# Interface edits in a minibinder against a CENP-V/GFA domain protein

The starting design was a 71-residue minibinder with three helices, modelled against a CENP-V/GFA domain-containing protein from Pseudomonadota. All structures and outcomes here were computed, not measured, with each effect judged by comparing predicted interfaces.

Target sequence: MKPSELEMQAGGCVCKKVRYSLIGSPLRVTICHCTWCQRRTGSAFGVELVFHEDQVLFHPDTLSVYRHISDESGRWLDQHFCNNCGSSIGLTLESVPSIQSISVGTLDKQNWSELTNLERRHVFVRSARQWSDIPGDVEQYEEHFRN

Starting design: MIKSANMTDEQLDRLIDFMLAVFRKQVGPGITLADVEAYIIFQLEALADDPDSPLYKMFAALLERVRERMQ

The two are predicted to dock like this:
């Protein structure tokens, strides 16, 4: 393997105060349909690129953390966000240690072709909005309990 | 903010050290600043059609800083 085989990406929040750099591929793409992800994003679901924490470097500036405690599991989920503009940056989770996710909409690059080949994992599908189509050929979970 | 678009030397050094650490882990422990320089040059060439992009600007600043550290 040569360094040129490792892709480097960057992204950040709307106001550009929070920036990050990524090296290498994400482990997977998680599409979470739980009501917490709907509320935290104001969208039909959350879409997170899942990385090992050592693949991500933050230039944090206004980066802040909001800790949510799941009513169902009692475990924490940390939303990382810009406290100046409100952009959701990514998540860390008690249940999946050493993982840092990045919210896909914060990437600078719109068409990162490597993402098309990644495993897509739909979680909490029971809570999906009725009008959301979930592909039948991907892993679907009622809850988020797998590593 | 437009005024804060440029990375500081400290931010650039953190990113260079991050690149070294990742490349040494993923590629091999013999990776040096010269290898990081070569990587950055490769990326700038690949991004040459979009020099106003955040990635191009980041790599351009990194190149200057890497060369300073190699002196």
């Amino acid at each position: 393997m040569k360094p040129s085989e490792l892709e480097m990406q960057a992204g950040g929040c709307v106001c550009k105060k929070v920036r990050y750099s990524l090296i290498g591929s994400p482990l997977r793409v998680t599409i979470c349909h739980c009501t917490w992800c709907q509320r935290r994003t104001g969208s039909a679901f959350g879409v997170e690129l899942v990385f090992h924490e050592d693949q991500v470097l933050f230039h944090p500036d206004t980066l802040s953390v909001y800790r949510h405690i799941s009513d169902e599991s009692g475990r924490w989920l940390d939303q990382h966000f810009c406290n100046n503009c409100g952009s959701s940056i990514g998540l860390t989770l008690e249940s999946v240690p050493s993982i840092q996710s990045i919210s896909v909409g914060t990437l600078d690059k719109q068409n990162w072709s490597e993402l098309t080949n990644l495993e897509r994992r739909h979680v909490f599908v029971r809570s999906a909005r009725q009008w959301s189509d979930i592909p039948g050929d991907v892993e679907q979970y009622e809850e988020h309990f797998r590593n | 903010m437009i005024k804060s678009a440029n990375m500081t030397d400290e931010q650039l050094d953190r990113l260079i050290d991050f690149m070294l650490a990742v490349f040494r882990k993923q590629v091999g422990p013999g990776i040096t600043l010269a290898d990081v320089e070569a990587y950055i040059i490769f990326q700038l060439e690949a991004l040459a059609d979009d020099p106003d992009s955040p990635l191009y600007k980041m790599f351009a600043a990194l190149l200057e800083r890497v060369r300073e550290r190699m002196q």

Binder helix 1 supplied most of the contacts. Its L15, F18, M19 and V22 covered a hydrophobic patch around target M8, I23 and L57, while F23, Q26 and V27 met the target's N-terminal segment. Binder R14 hydrogen-bonded to the backbone of target F58, and binder K25 formed a salt bridge with target D54. From helix 2, Y39 and F42 also reached the N-terminal segment, and F59 in helix 3 rested on target M8. Below, residues belong to the binder unless marked as the target's.

## Q11L+R14L+M58E

In helix 1, Q11 grazed target H59 and R14 bonded to the backbone of target F58. M58, in helix 3, brushed target M8 and S21. Placed in the starting design, Q11L+R14L+M58E seemed unfavorable to predicted binding and was dropped.

L11 settled on target H59 and L14 on target L57, but the hydrogen bond disappeared, E58 found no lasting partner, and Y39 lost its packing against target M8. The added nonpolar contact probably did not repay these losses.

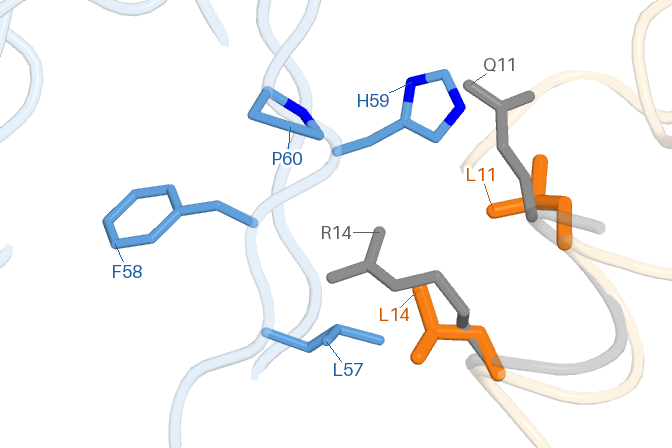
R14L and Q11L beside target L57, F58, H59 and P60, with old side chains gray, new ones orange and target residues blue. In every panel, a dashed line is a polar contact in that particular model; the text follows the consensus of the predictions, so the two can differ.

## V22Y

V22, in helix 1, lay against target I23. The V22Y mutant was predicted to be better able to bind the target, and it became the incumbent, the design on which further edits were made.

Y22 kept target I23 and also reached target L6, D54 and Q55. Nearby, F23 replaced M19 against target I23, and Q26 left target L6. Tyrosine likely suited this spot because its large ring and polar tip could span a hydrophobic patch and its polar rim.

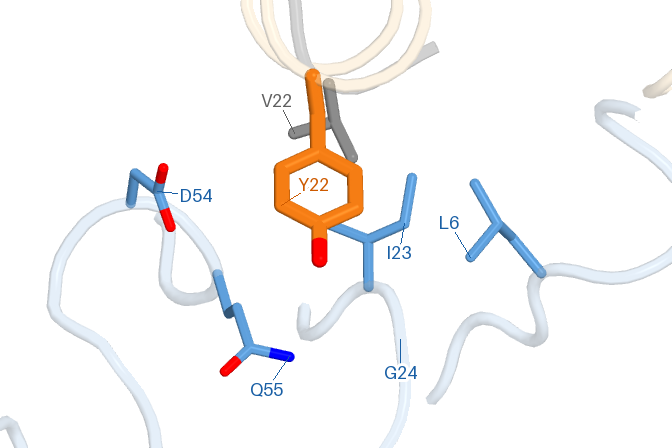
V22Y among target L6, I23, G24, D54 and Q55.

## L15V+F18Y+Y22F

Along helix 1, L15 touched target L57, F18 covered target I23 and Q55 through L57, and Y22 spanned target L6, I23, D54 and Q55. With these edits, predicted engagement with the target faded sharply, and the incumbent stayed.

The mutant could not be placed reliably on the target. Shortening one side chain, adding a hydroxyl to another and removing one from a third may have spoiled the fit, but the effects could not be separated.

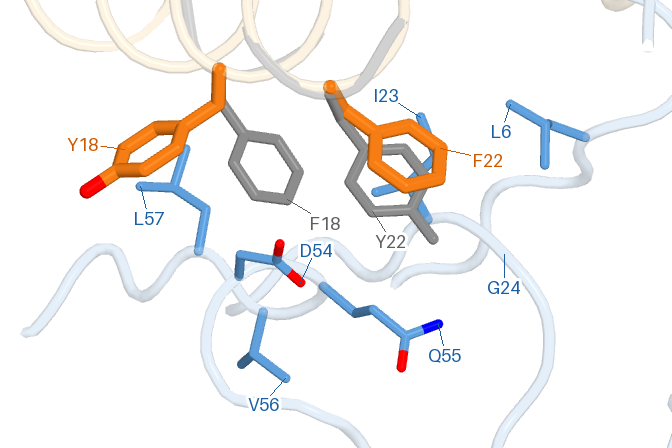
F18Y and Y22F laid onto the earlier design's pose, near target L6, I23, D54, Q55 and L57.

## M1Q+K25N+P54R

Binder M1 had no stable contact, K25 in helix 1 paired with target D54, and P54 in helix 3 leaned on target D108. The short version for M1Q+K25N+P54R: much worse predicted binding, so none was kept.

No dependable binding arrangement emerged. Losing the lysine's salt bridge was one plausible cause, and exchanging a compact, rigid proline for a long cation was another.

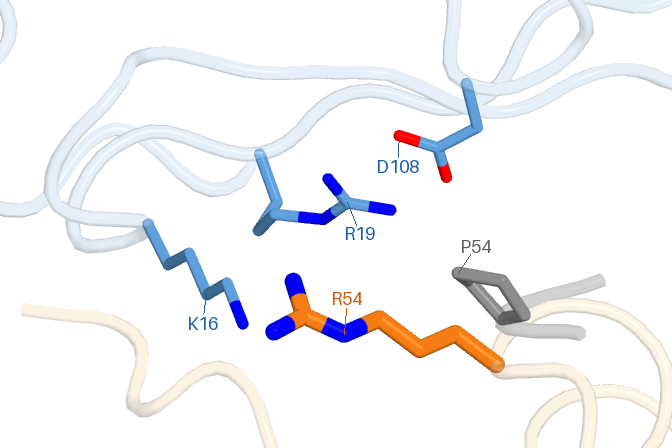
P54R laid onto the earlier design's pose, with target K16, R19 and D108.

## M7D+R14H+M19Q

M7, in the N-terminal loop, skimmed target H59. In helix 1, R14 bonded to the backbone of target F58 and M19 met target M8. Checked in silico, the mutant looked like a major downgrade and was discarded.

Its position on the target was uncertain. Histidine may have been too short to replace arginine's hydrogen bond, and both methionine edits put polar groups where there had been nonpolar surface.

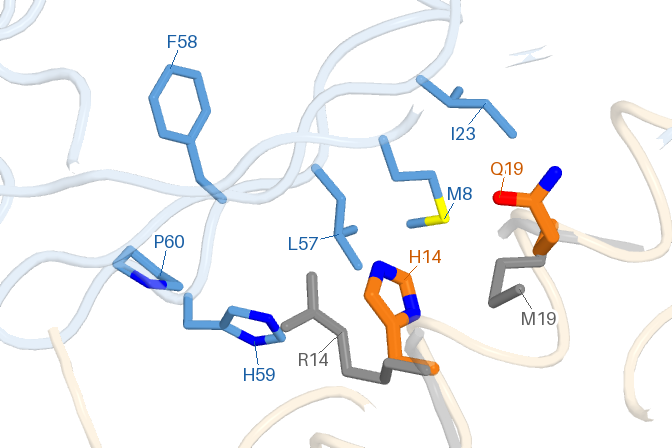
R14H and M19Q laid onto the earlier design's pose, near target M8, I23, L57 and F58.

## Q43R

Q43, in helix 2, made only glancing contact with target L6. Placed in the incumbent, Q43R appeared strongly unfavorable to modelled binding and was not retained.

This edit alone left the complex without a trustworthy pose, which so faint a contact did not explain. There may have been little tolerance for arginine's length or charge beside the target's N-terminal segment.

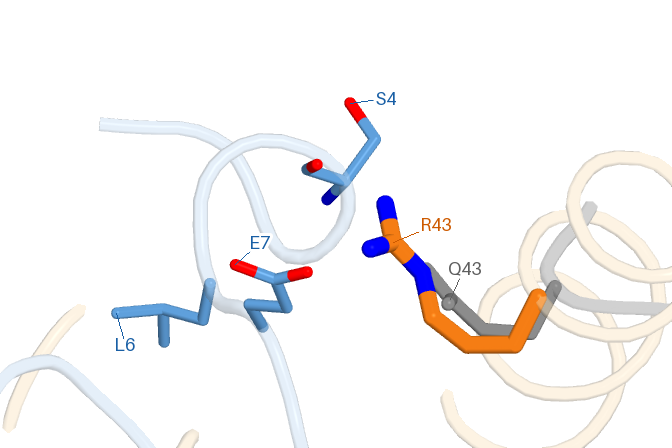
Q43R laid onto the earlier design's pose, beside target S4, L6 and E7.

## N6G+F18S+V27F

Loop residue N6 had no regular partner. In helix 1, F18 covered target I23 and Q55 through L57, and V27 met target M1, K2 and P3. The mutant was predicted to be better able to bind, and all three edits joined V22Y in the incumbent.

The binder shifted. S18 hydrogen-bonded to target D54, F27 added target L6 to valine's contacts, and G6 remained free. A5 gained a backbone hydrogen bond to target H59, I31 reached target P3, and M19 moved from target M8 to target L57. R14 lost its hydrogen bond, and Y22 left target L6. Less bulk at 18 and more at 27 may have reseated helix 1, though no edit could be credited alone.

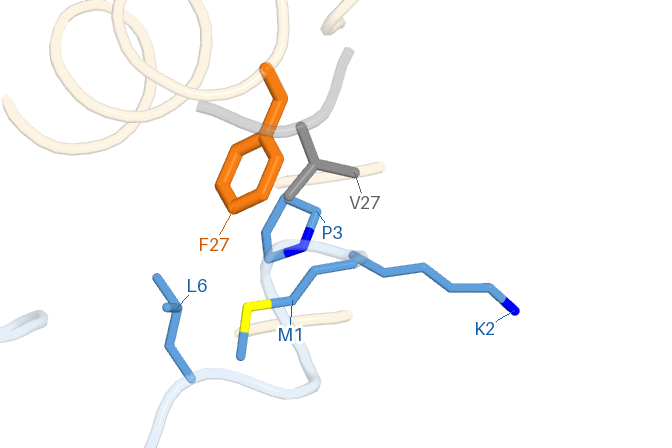
V27F beside target M1, K2, P3 and L6.

## A21R+Y22H+F27L

In helix 1, A21 grazed target D54, Y22 rested on target I23, D54 and Q55, and F27 covered target M1 through P3 and L6. The mutant's computed engagement with the target weakened, so the incumbent stood.

R21 formed a salt bridge with target D54 and H22 kept tyrosine's partners, but L27 fell short of target L6. The new charge pair apparently did not offset the smaller side chains at 22 and 27.

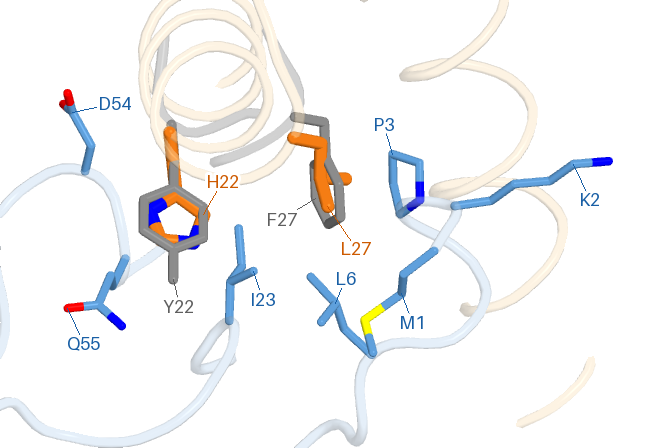
Y22H and F27L with target M1, P3, L6, I23, D54 and Q55.

## Y39Q+F59Y

Y39, in helix 2, now only brushed target P3, S4, M8 and I23, while F59 in helix 3 pressed against target M8, S21 and L57. In short, Y39Q+F59Y was expected to bind much worse, and it was set aside.

The binder moved, with Q39 on target P3 and L6, and Y59 hydrogen-bonded to the backbone of target M8. K25 regained its salt bridge, but S18 lost its hydrogen bond and position 59 left target S21 and L57. Satisfying the new hydroxyl may have drawn the binder into a poorer seat, although the glutamine could also have been responsible.

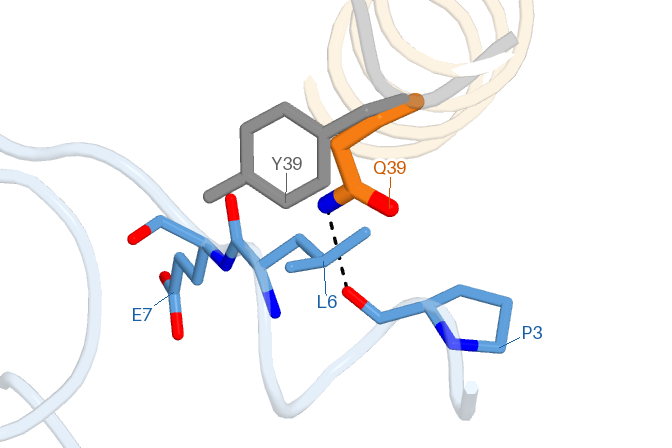
Y39Q near target P3, L6 and E7, with the old binder laid onto the new pose.

## A38K+F42N+L55F

In helix 2, A38 lightly touched target S4 and F42 lay against it. L55, in helix 3, sat on target R19 and Y20. The in silico check suggested a severe downgrade, and the incumbent was kept.

The prediction settled on no clear pose. Asparagine removed a broad ring, while lysine and phenylalanine added bulk, and any of these could have disturbed the interface or the helical bundle.

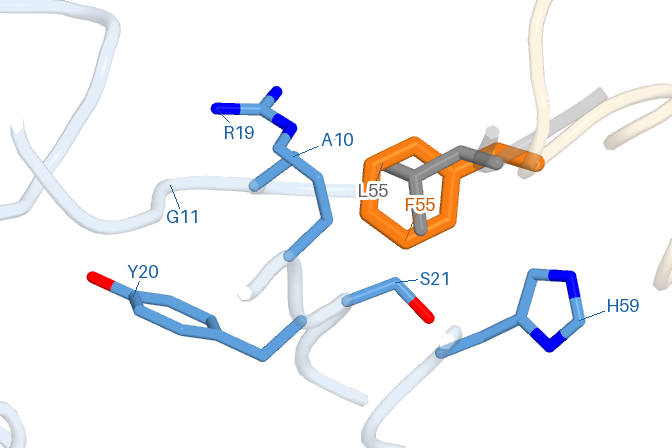
L55F near target A10, R19, Y20, S21 and H59.

## Y39N+L47Y

In helix 2, Y39 skimmed target P3, S4, M8 and I23, and L47 nestled against target M8. Placed in the incumbent, the pair seemed highly unfavorable to predicted binding and was dropped.

N39 hydrogen-bonded to the backbone of target P3 and L6, and Q43 to that of target L6. However, Y47 scarcely reached target M8, and F27 lost target M1 and L6. The hydrogen bonds were probably a poor trade for hydrophobic packing, since polar groups must give up water to form them.

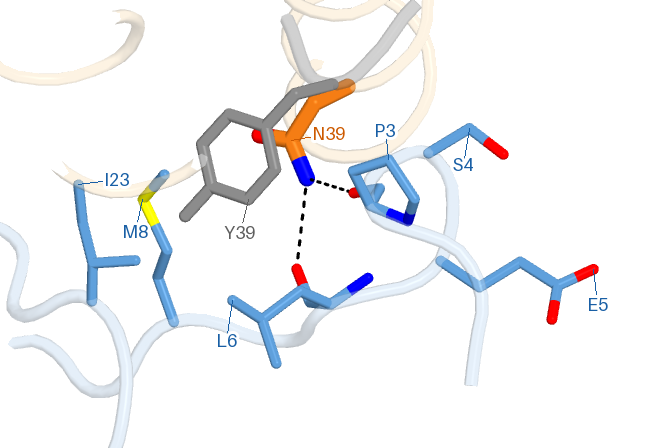
Y39N among target P3, S4, L6, M8 and I23.

## M7E+M19N+Y22W

Loop residue M7 rested on target H59. In helix 1, M19 met target L57, and Y22 met target I23, D54 and Q55. The mutant was predicted to be far less able to bind and went no further.

No reliable complex was obtained. Polar replacements for both methionines may have weakened the packing, or tryptophan may have been too wide for the tyrosine's site.

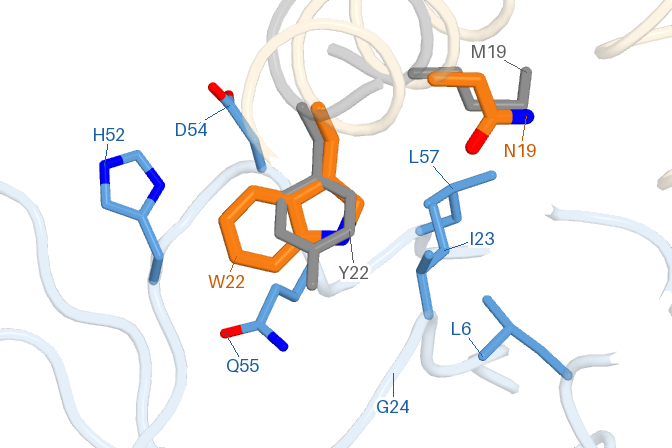
Y22W and M19N near target I23, D54, Q55 and L57.

## K3E+I31M

Both positions lay in loops, K3 without a persistent contact and I31 against target P3. Modelled engagement declined in this mutant, leaving the incumbent in place.

E3 remained unpartnered and M31 still touched target P3, so the contacts did not explain the decline.

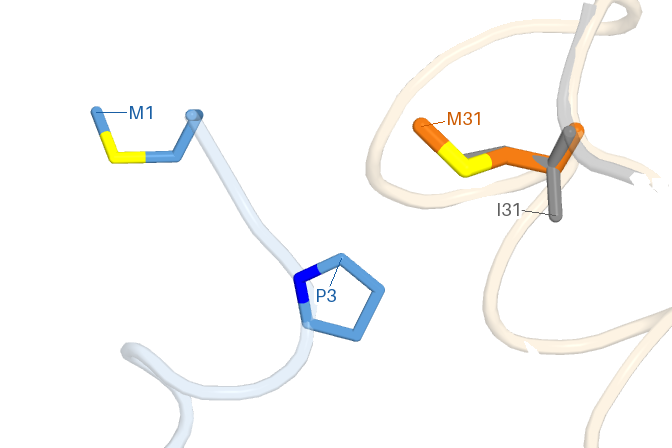
I31M beside target M1 and P3.

## M58T

M58, in helix 3, lay against target H59. The short version for M58T: much worse expected binding, and the edit was rejected.

The mutant had no well-defined placement. Threonine is short and branched near the backbone, so it probably could not match methionine's reach and may also have destabilized the helix.

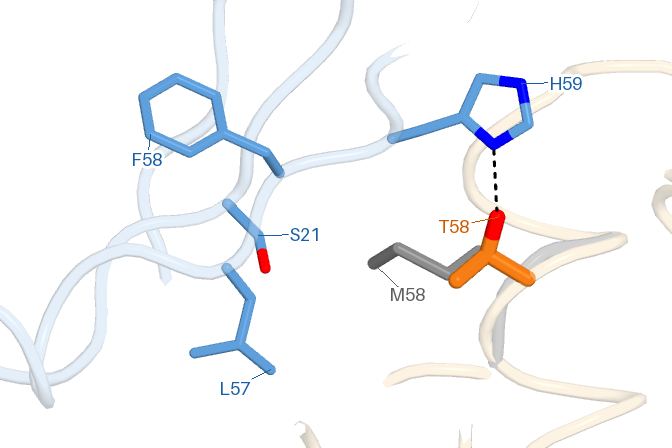
M58T with target S21, L57, F58 and H59.

## L15H+S53D

L15, in helix 1, touched target L57, while S53, in the loop before helix 3, had no steady partner. Checked in silico, L15H+S53D looked like an upgrade, and it became the incumbent.

H15 kept target L57, lay against target F58 and hydrogen-bonded to its backbone. D53 formed a salt bridge with target R19, and M7 gained target P60. Histidine plausibly suited this target strand by combining a flat packing surface with a polar ring nitrogen, although this mutant did not separate the two edits.

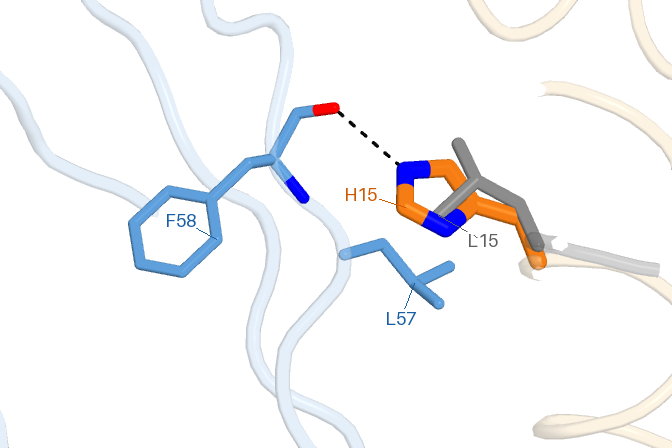
L15H beside target L57 and F58.

## Y22Q

In the incumbent, Y22 rested on target I23 and Q55 and hydrogen-bonded to the latter. Y22Q appeared very unfavorable to computed binding, so tyrosine stayed.

Q22 touched target I23 and G24 but lost target Q55. Farther away, packing loosened between M7 and target P60, H15 and target F58, and F59 and target L57. The tyrosine likely helped seat the whole binder in a way that a flexible amide could not.

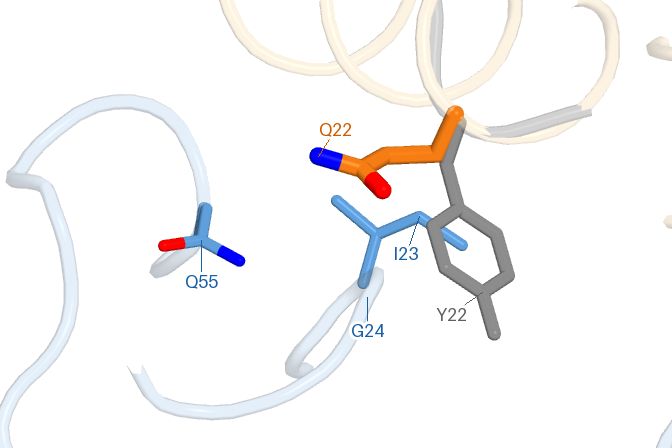
Y22Q near target I23, G24 and Q55, with the old binder laid onto the new pose.

## Q11M+H15R+F23H

Along helix 1, Q11 grazed target P60, H15 held target L57 and F58, and F23 bridged target P3 and I23. The mutant's predicted engagement fell steeply, and the incumbent remained.

M11 added little. R15 preserved the backbone hydrogen bond but not the packing against target F58, H23 exchanged target I23 for target L6, and M7 lost target P60. Poorer packing at 15, a more polar ring at 23, or both could account for the fall.

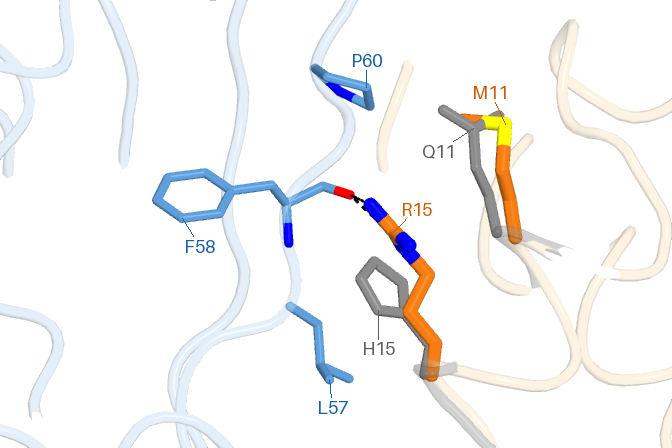
H15R and Q11M beside target L57, F58 and P60.

## D53N

Loop residue D53 formed a salt bridge with target R19. In brief, D53N brought about no real change in predicted binding, and the incumbent kept its aspartate.

N53 only brushed target R19, while Y39 gained packing on target P3. The salt bridge therefore seemed dispensable, pointing to L15H as the likelier source of the earlier gain.

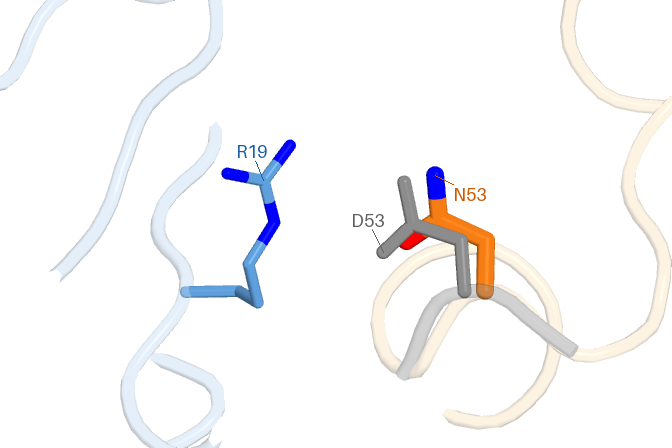
D53N beside target R19.

## The final design and what the target wants

The best design carried N6G+L15H+F18S+Y22 in place of V22, together with V27F+S53D. It was predicted to bind far better than the start, with a confidently modelled interface.

Final design: MIKSAGMTDEQLDRHIDSMLAYFRKQFGPGITLADVEAYIIFQLEALADDPDDPLYKMFAALLERVRERMQ

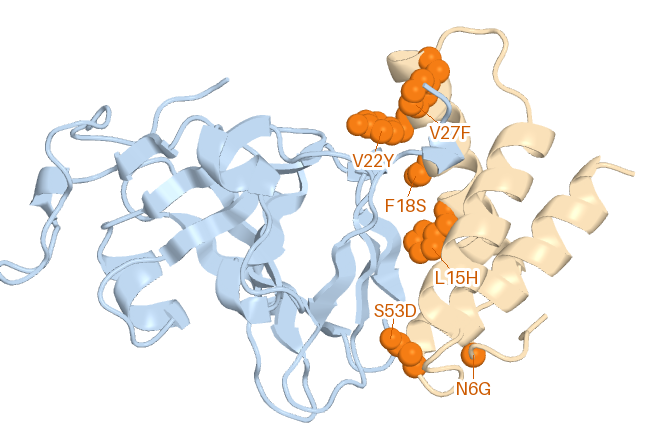
The whole final complex, with the target pale blue, the binder pale orange and side chains that differ from the start as orange spheres.

The predictions favored a row of rings along helix 1. Tyrosine at 22, over target I23 and Q55, had the clearest support, outperforming valine and glutamine in single edits. Combined edits supported histidine at 15 against target L57 and F58, phenylalanine at 23 between target P3 and I23, and phenylalanine at 27 on the target's N-terminus, accompanied by a small serine at 18 bonding to target D54.

Around this row, the predictions favored hydrophobic side chains: M7 on target H59 and P60, M19 and F59 on target L57, I31 on target P3, F42 on target S4, L47 on target M8, L55 on target R19 and Y20, and M58 on target L57 and H59. Of these, only M58 was tested alone. Position 53 accepted either aspartate or asparagine.

The predictions argued against arginine at 43, threonine at 58 and glutamine at 22. More broadly, they disfavored most edits that gave up nonpolar packing, often even when a new hydrogen bond or salt bridge appeared in exchange.